Mutating a minibinder against a nuclear transport factor 2 family protein

The target, from an uncultured Brevundimonas species: MRDIDEGLTLSRVADRAEIEELVAAYSHRLDDRDWAGWAELFTEDGCYQSRVGPAFKGDLAGVAERNLGALEGSHHMLGQHSITLDGDEARGRCYYIGIHVRHAAHPSQCDVVAGWYHHRYRRTPDGCRFVEVRSTPSWSAGGDFWEAVRETIGAKA

The starting 81-residue binder: MTLEEAKELLQRVADLKFEDPDDDDIDRDELAEIAREIGGDDDEEFADWILEQLDEGASPEDILYALANYLLNAIAALEEQ

Folding the sequences together gives this model.
Amino acid sequence: MRDIDEGLTLSRVADRAEIEELVAAYSHRLDDRDWAGWAELFTEDGCYQSRVGPAFKGDLAGVAERNLGALEGSHHMLGQHSITLDGDEARGRCYYIGIHVRHAAHPSQCDVVAGWYHHRYRRTPDGCRFVEVRSTPSWSAGGDFWEAVRETIGAKA
Amino acid sequence: MTLEEAKELLQRVADLKFEDPDDDDIDRDELAEIAREIGGDDDEEFADWILEQLDEGASPEDILYALANYLLNAIAALEEQ
Repeated sequence: MRDIDEGLTLSRVADRAEIEELVAAYSHRLDDRDWAGWAELFTEDGCYQSRVGPAFKGDLAGVAERNLGALEGSHHMLGQHSITLDGDEARGRCYYIGIHVRHAAHPSQCDVVAGWYHHRYRRTPDGCRFVEVRSTPSWSAGGDFWEAVRETIGAKA
Repeated sequence: MTLEEAKELLQRVADLKFEDPDDDDIDRDELAEIAREIGGDDDEEFADWILEQLDEGASPEDILYALANYLLNAIAALEEQ
């Protein structure tokens, strides 16, 4: 007979595993450009805030397409998850490193972005879902990013 | 947001990037105003959030990069309409 004081219960291990599957699906669906499938990972009232853009509720598929659709490819690597369970809710933080390919003909000129995702989760009848995904940027680097900015606005430098 | 408004905001972000950031703190008043215009109906909430990120130690250059990237993507989407 296992004493309740001796460690994690099977239900808490299962909850953590389910959260990790949800977070994995986040990256797979975004990088597969499955905007609708990505949006399904959120509750209906779910909130998404990319890096430092405005917080969005509703039409998250449209938000993802607007934010990433102009890229010709991306990989979002998430890891080092810190998860705190609280009944039917949970919160977490993980690291992200993103590779954003602006021009497939010149993939070496991709942008690298890094930071943290801050998550809130909820158990729903259909499974675990994101209530909130917010990012805190740490670093970014890109080849000719600021030159592309100048070309877009026509600035002289 | 219109295409012209997005381009004007992008110019203001670029101006902050290339002003003298190594000597002084970023112009917080201008950064907040840019954030308000991006945030629309959530203007004060977004501006407060941006300033909070600075206070928690986020690099001004990374904030400017993220704002510029958001506006570049918005411009691209508006040009496709």

The target site includes a helical stretch (F145, W146, V149, R150, T152, I153), loop residues R51 to P54 and F56, a patch from R66 to L71, and strand residues H100, D111 and S138 to A141. All structures and outcomes here are computed, and none is measured. Each round mutates the best design so far and is judged against it.

Round 1 makes K7Y + F46W, in binder helices 1 and 3. Neither old residue has dependable contacts, since the starting binder cannot be placed with confidence. Predicted binding is stronger, and both mutations stay. Y7 lies against target T152 and K156, while W46 covers target V52, G53, P54 and F56. The broad rings may anchor separate patches, though their shares are unknown.

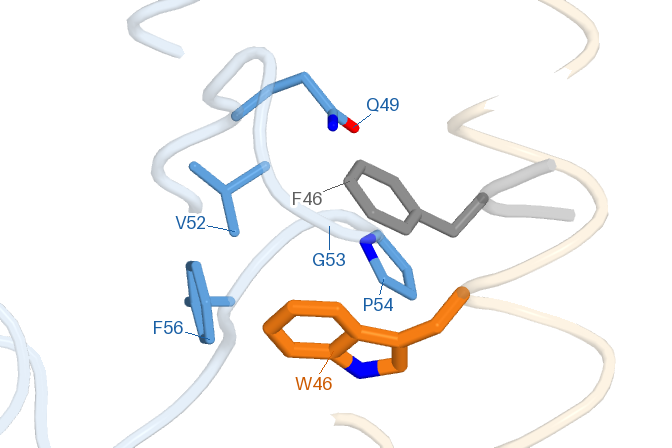
F46W beside target V52, G53, P54 and F56, with the old side chain gray, the new one orange and target residues blue. Each close-up shows one of several predicted models, with close polar atoms joined by dashes; the text counts only contacts that most of the models share.

Round 2 tries L10M + D62A + L64W. L10 touches target V149, T152 and I153; on helix 4, D62 hydrogen-bonds to target S140 and L64 meets target W146. The variant is far inferior by the score and is dropped. No reliable placement remains. Tryptophan may crowd position 64, but that mutation is not isolated.

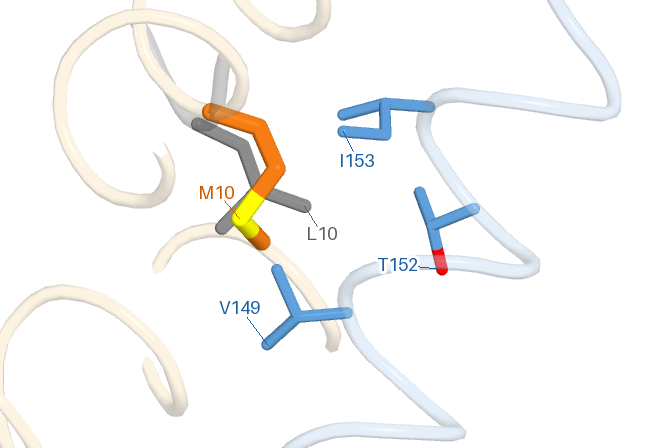
L10M with target V149, T152 and I153.

Round 3 pairs Q11I + W46L. Q11 touches target I153, and W46 covers the loop from target V52 to F56. This design is predicted to bind worse and is set aside. I11 still meets I153, but L46 loses V52 and F56, suggesting that leucine is too small to span the loop.

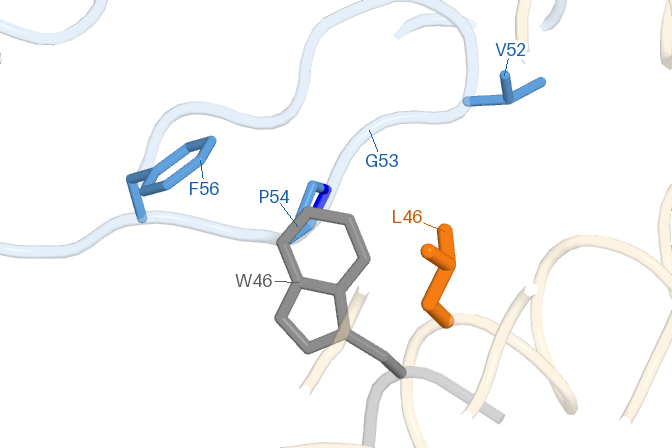
W46L with target V52, G53, P54 and F56.

In round 4, A66G + N73D replaces an alanine against target R51 and an asparagine bonded to the backbone of target N67. Predicted binding is much weaker, so neither stays. The binder's position becomes uncertain. Glycine may loosen helix 4, and aspartate cannot donate asparagine's hydrogen bond.

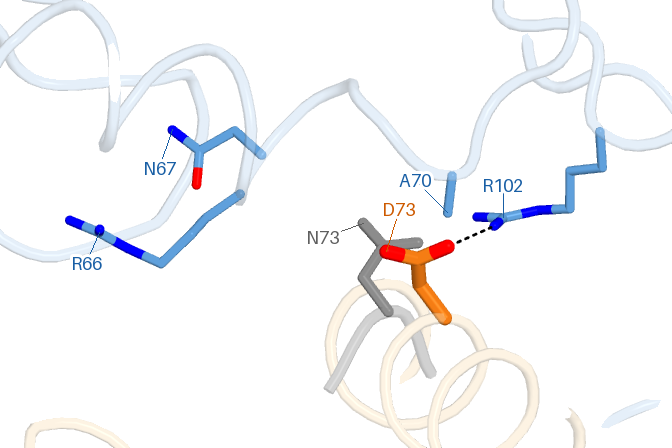
N73D with target R66, N67, A70 and R102.

Round 5 tests A14I + D62W. A14 grazes target W146, V149 and I153, and D62 bonds to target S140. The score is essentially unchanged, and the pair is not kept. I14 rests on V149 and I153, and W62 on target R51, P137 and W139. The added packing may merely offset losses, including W46's contact with target F56.

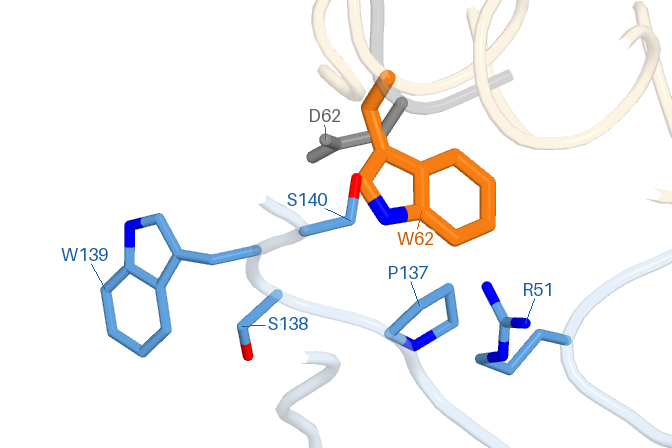
D62W with target R51 and P137 to S140.

Round 6 combines L10M + F18Q, where L10 meets target V149, T152 and I153, and F18 meets target W146 and R150. Predicted binding is about level, so the best design so far stands. M10 keeps V149 and I153, while Q18 makes no lasting contact. F18 thus seems dispensable here, and L10M alone probably does not explain round 2.

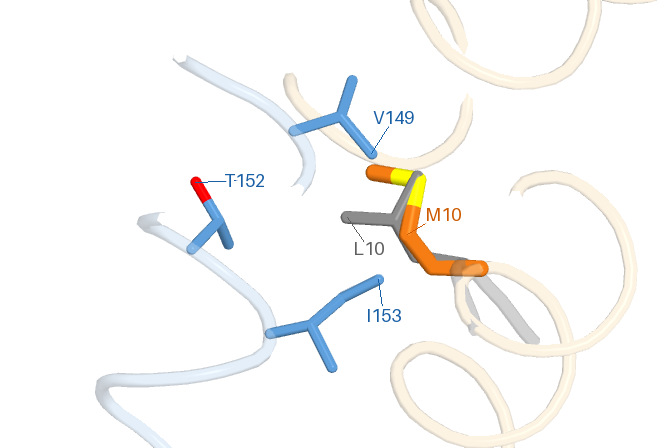
L10M with target V149, T152 and I153.

Round 7 introduces Y65E + A68E. Y65 bonds to target D111 and packs against target V113, S140 and F145; A68 sits on target F145 and W146. The result is predicted to bind far worse and is discarded. It has no trustworthy placement, plausibly because carboxylates suit neither the aromatic surface nor the acidic D111.

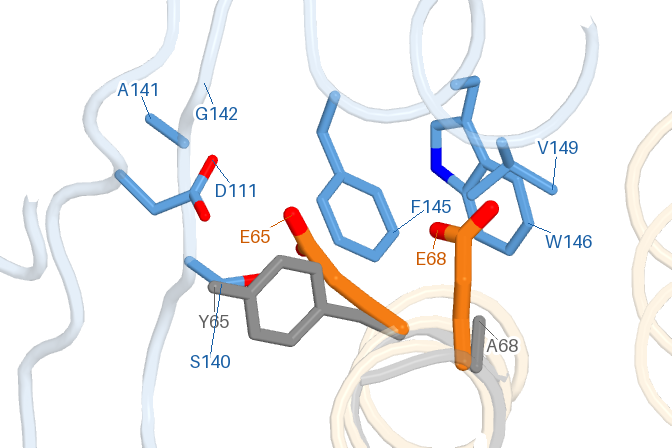
Y65E + A68E laid onto the earlier design's pose, with target D111, S140, F145 and W146.

Round 8 makes D62V + N69H, changing the partners of target S140 and F145, respectively. The variant is superior by the score and becomes the best design so far. V62 touches target P137, while H69 retains F145 and adds packing and a hydrogen bond with target R51. Histidine's polar ring may suit this mixed surface, though valine could contribute too.

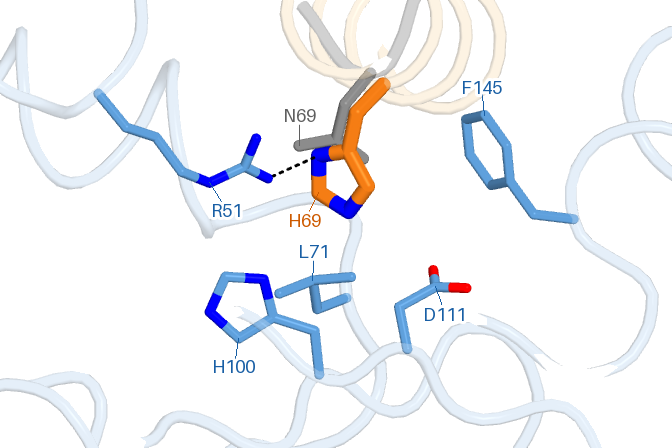
N69H with target R51, H100, D111 and F145.

Round 9 tries K17H + V62E. K17 lies on target W146 and V62 on target P137. Predicted binding is weaker, and the pair is dropped. H17 keeps W146, and E62 bonds to the side chain and backbone of target S140. However, H69 loses target R51 and Y70 loses its bond to target R66, which may outweigh the gains.

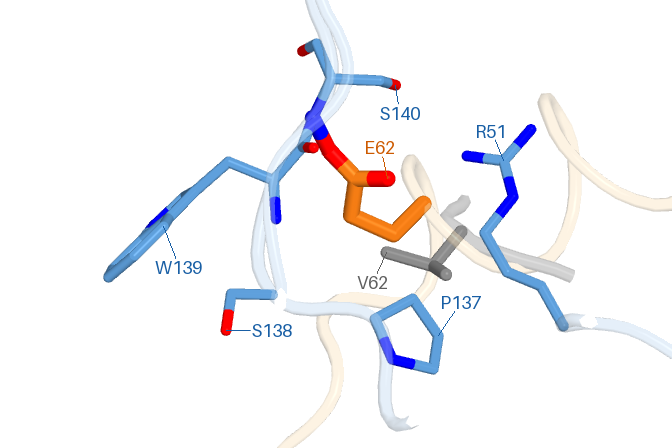
V62E with target R51 and P137 to S140.

Round 10 brings E4D + V62E + N73R. E4 skims target K156, V62 touches target P137, and N73 bonds to the backbone of target N67. This design is predicted to bind better, and all three carry forward. D4 changes little. R73 keeps the backbone bond, packs against target A70 and L71, and bonds to target H100. E62 bonds to target S140 and, unlike in round 9, forms a salt bridge with target R51, which H69 releases. That charge pairing or arginine's reach could explain the gain.

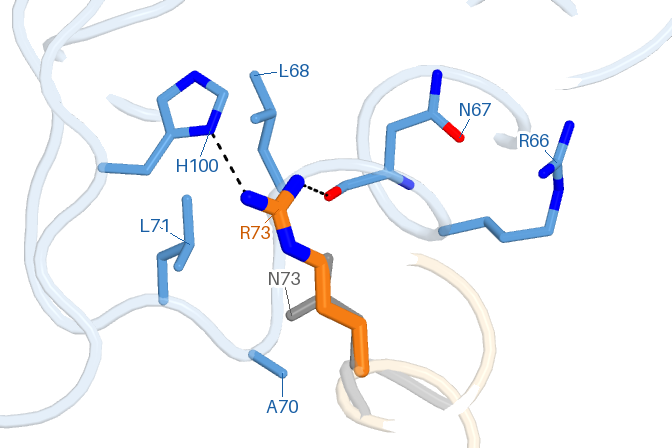
N73R with target N67, A70, L71 and H100.

Round 11 tests A14I + Y70F. A14 brushes the target helix around V149, while Y70 touches target V52 and R66 and bonds to the latter. The variant is inferior by the score and is not kept. I14 meets target V149 and R150, and F70 keeps its packing but cannot hydrogen-bond. With A14I tolerated in round 5, the missing hydroxyl is the likelier cause.

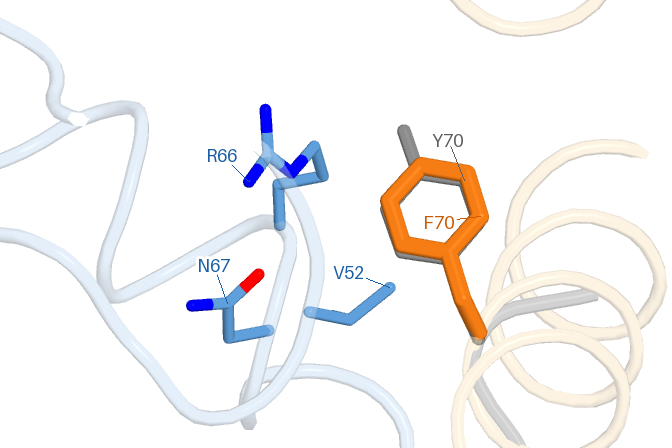
Y70F with target V52, R66 and N67.

In round 12, I75F + A77L alters an isoleucine against target T152 and an alanine with no regular partner. Predicted binding is far weaker, and both are rejected. F75 keeps T152 and L77 reaches target A70, but E62 loses target R51, W139 and the S140 backbone. The extra bulk may shift helix 4.

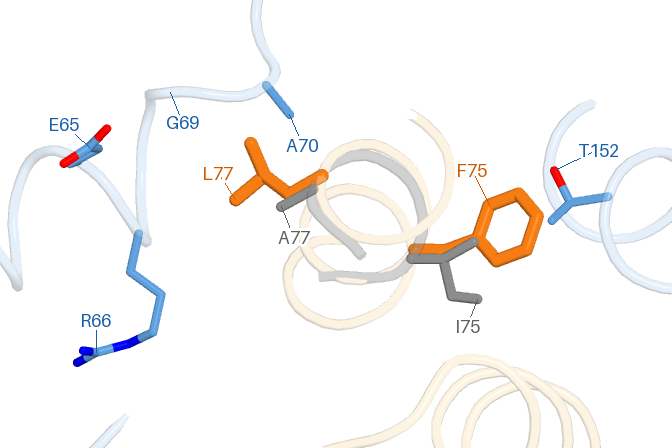
I75F + A77L with target R66, A70 and T152.

Round 13 makes K17G + F18Y + I75V. K17 and F18 touch target W146, F18 also meets target R150, and I75 meets target T152. The design is predicted to bind worse and is dropped. G17 and Y18 have no persistent contacts, V75 hardly reaches T152, and Y70 loses target R66. Since round 6 tolerated losing F18's contacts, the smaller residues at 17 and 75 are more suspect.

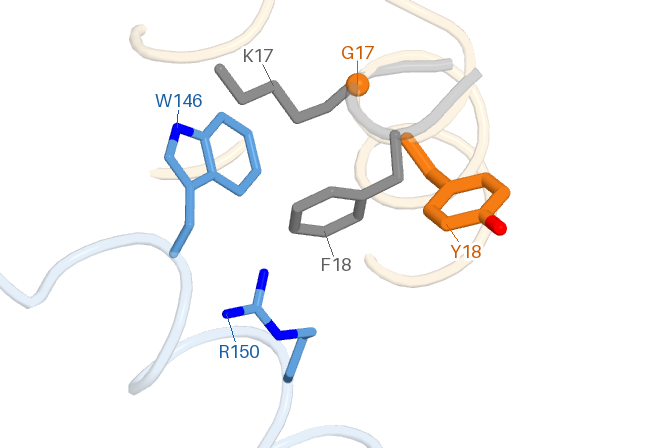
K17G + F18Y with target W146 and R150.

Round 14 tries W49H + A68W + Y70W. W49 covers target V52 to P54 and bonds to the G53 backbone, A68 faces target F145 and W146, and Y70 meets target V52 and R66. By the score it is far inferior, so none stays. The binder no longer settles convincingly. As in round 7, position 68 may lack room, although the other mutations could also be responsible.

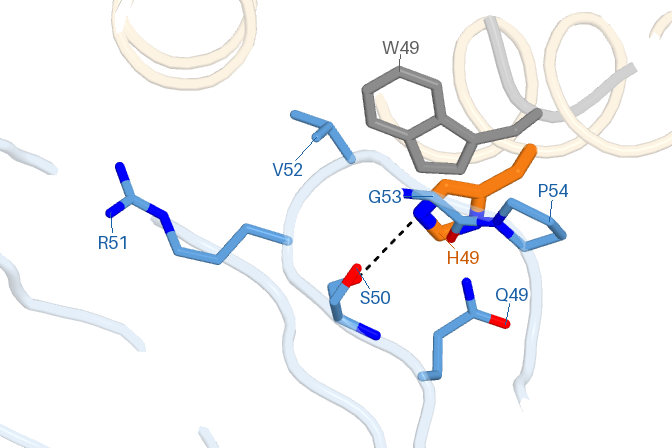
W49H with target Q49 to P54.

Round 15 pairs K17H + R73I. K17 touches target W146; R73 packs against target A70 and L71 and bonds to target N67 and H100. Predicted binding is stronger, and both are kept. H17 stays on W146, I73 rests on N67 and L71, and H69 gains H100. Nonpolar packing may compensate for R73's lost bonds. Y70 also loses target R66, so that bond appears less necessary than round 11 suggests.

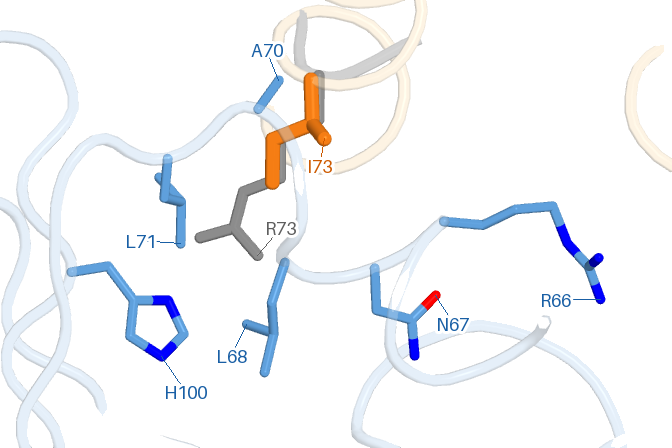
R73I with target N67, A70, L71 and H100.

Round 16 tests L72M + A77E. L72 contacts target F145, V149 and T152, while A77 grazes target A70. The variant is predicted to bind much worse and is discarded. M72 trades F145 for target A148, and E77 only skirts target E65, R66, G69 and A70. Lost packing on F145 or repulsion from E65 could be responsible.

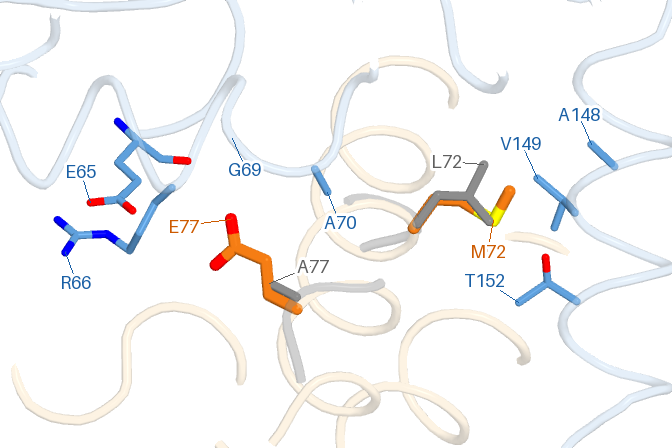
L72M + A77E with target E65, A70, A148, V149 and T152.

Round 17 makes H17K + I73Q, where H17 touches target W146 and I73 touches target N67 and L71. Predicted binding is far weaker, and neither is kept. K17 retains W146, while Q73 leaves L71 for target A70, bonding to its backbone. H69 loses target H100, and Y65 loses its bond to the target A141 backbone. Lysine served at 17 earlier, so glutamine is the likelier culprit.

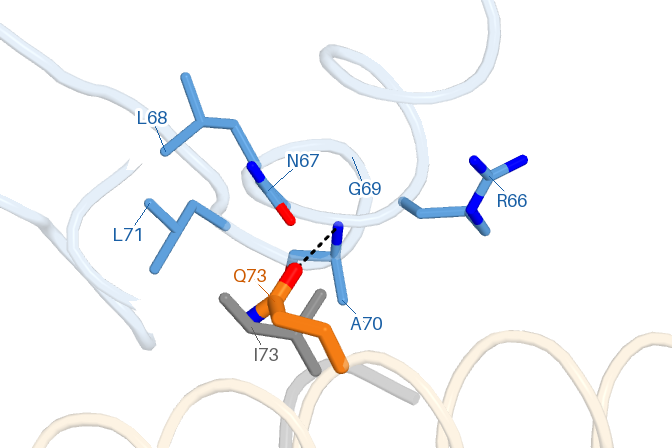
I73Q with target N67, A70 and L71.

The best design overall comes from round 15. It carries E4D + K7Y + K17H + F46W + D62E + N69H + N73I, has a confidently modelled interface, and is far superior to the start by the score.

Its sequence: MTLDEAYELLQRVADLHFEDPDDDDIDRDELAEIAREIGGDDDEEWADWILEQLDEGASPEEILYALAHYLLIAIAALEEQ

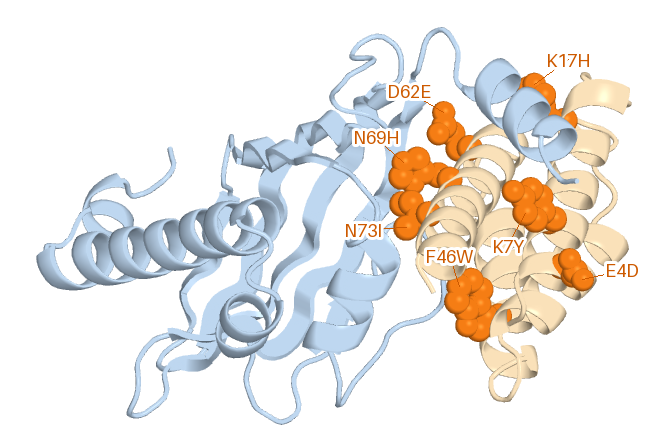
The whole final complex, with the target pale blue, the binder pale orange and side chains that differ from the start as orange spheres.

The predictions favor large aromatics at binder positions 46 and 49 over target V52 to P54, and tyrosine at 7 against target T152, I153 and K156. Around target F145, W146 and V149, they favor leucine at 10, 64 and 72, a small residue at 68, and a ring at 65 that can also bond to target D111. The best design puts histidine at 69 beside target H100, tyrosine at 70 on target V52, and isoleucine at 73 against target L71. Glutamate at 62 suits target R51 and S140, although its benefit depends on the accompanying mutations.

They disfavor shrinking 46 or 49, enlarging 64, 68 or 77, glycine at 17 or 66, and acids at 65, 68, 73 or 77. Every round combines mutations, so these preferences for individual positions remain inferences.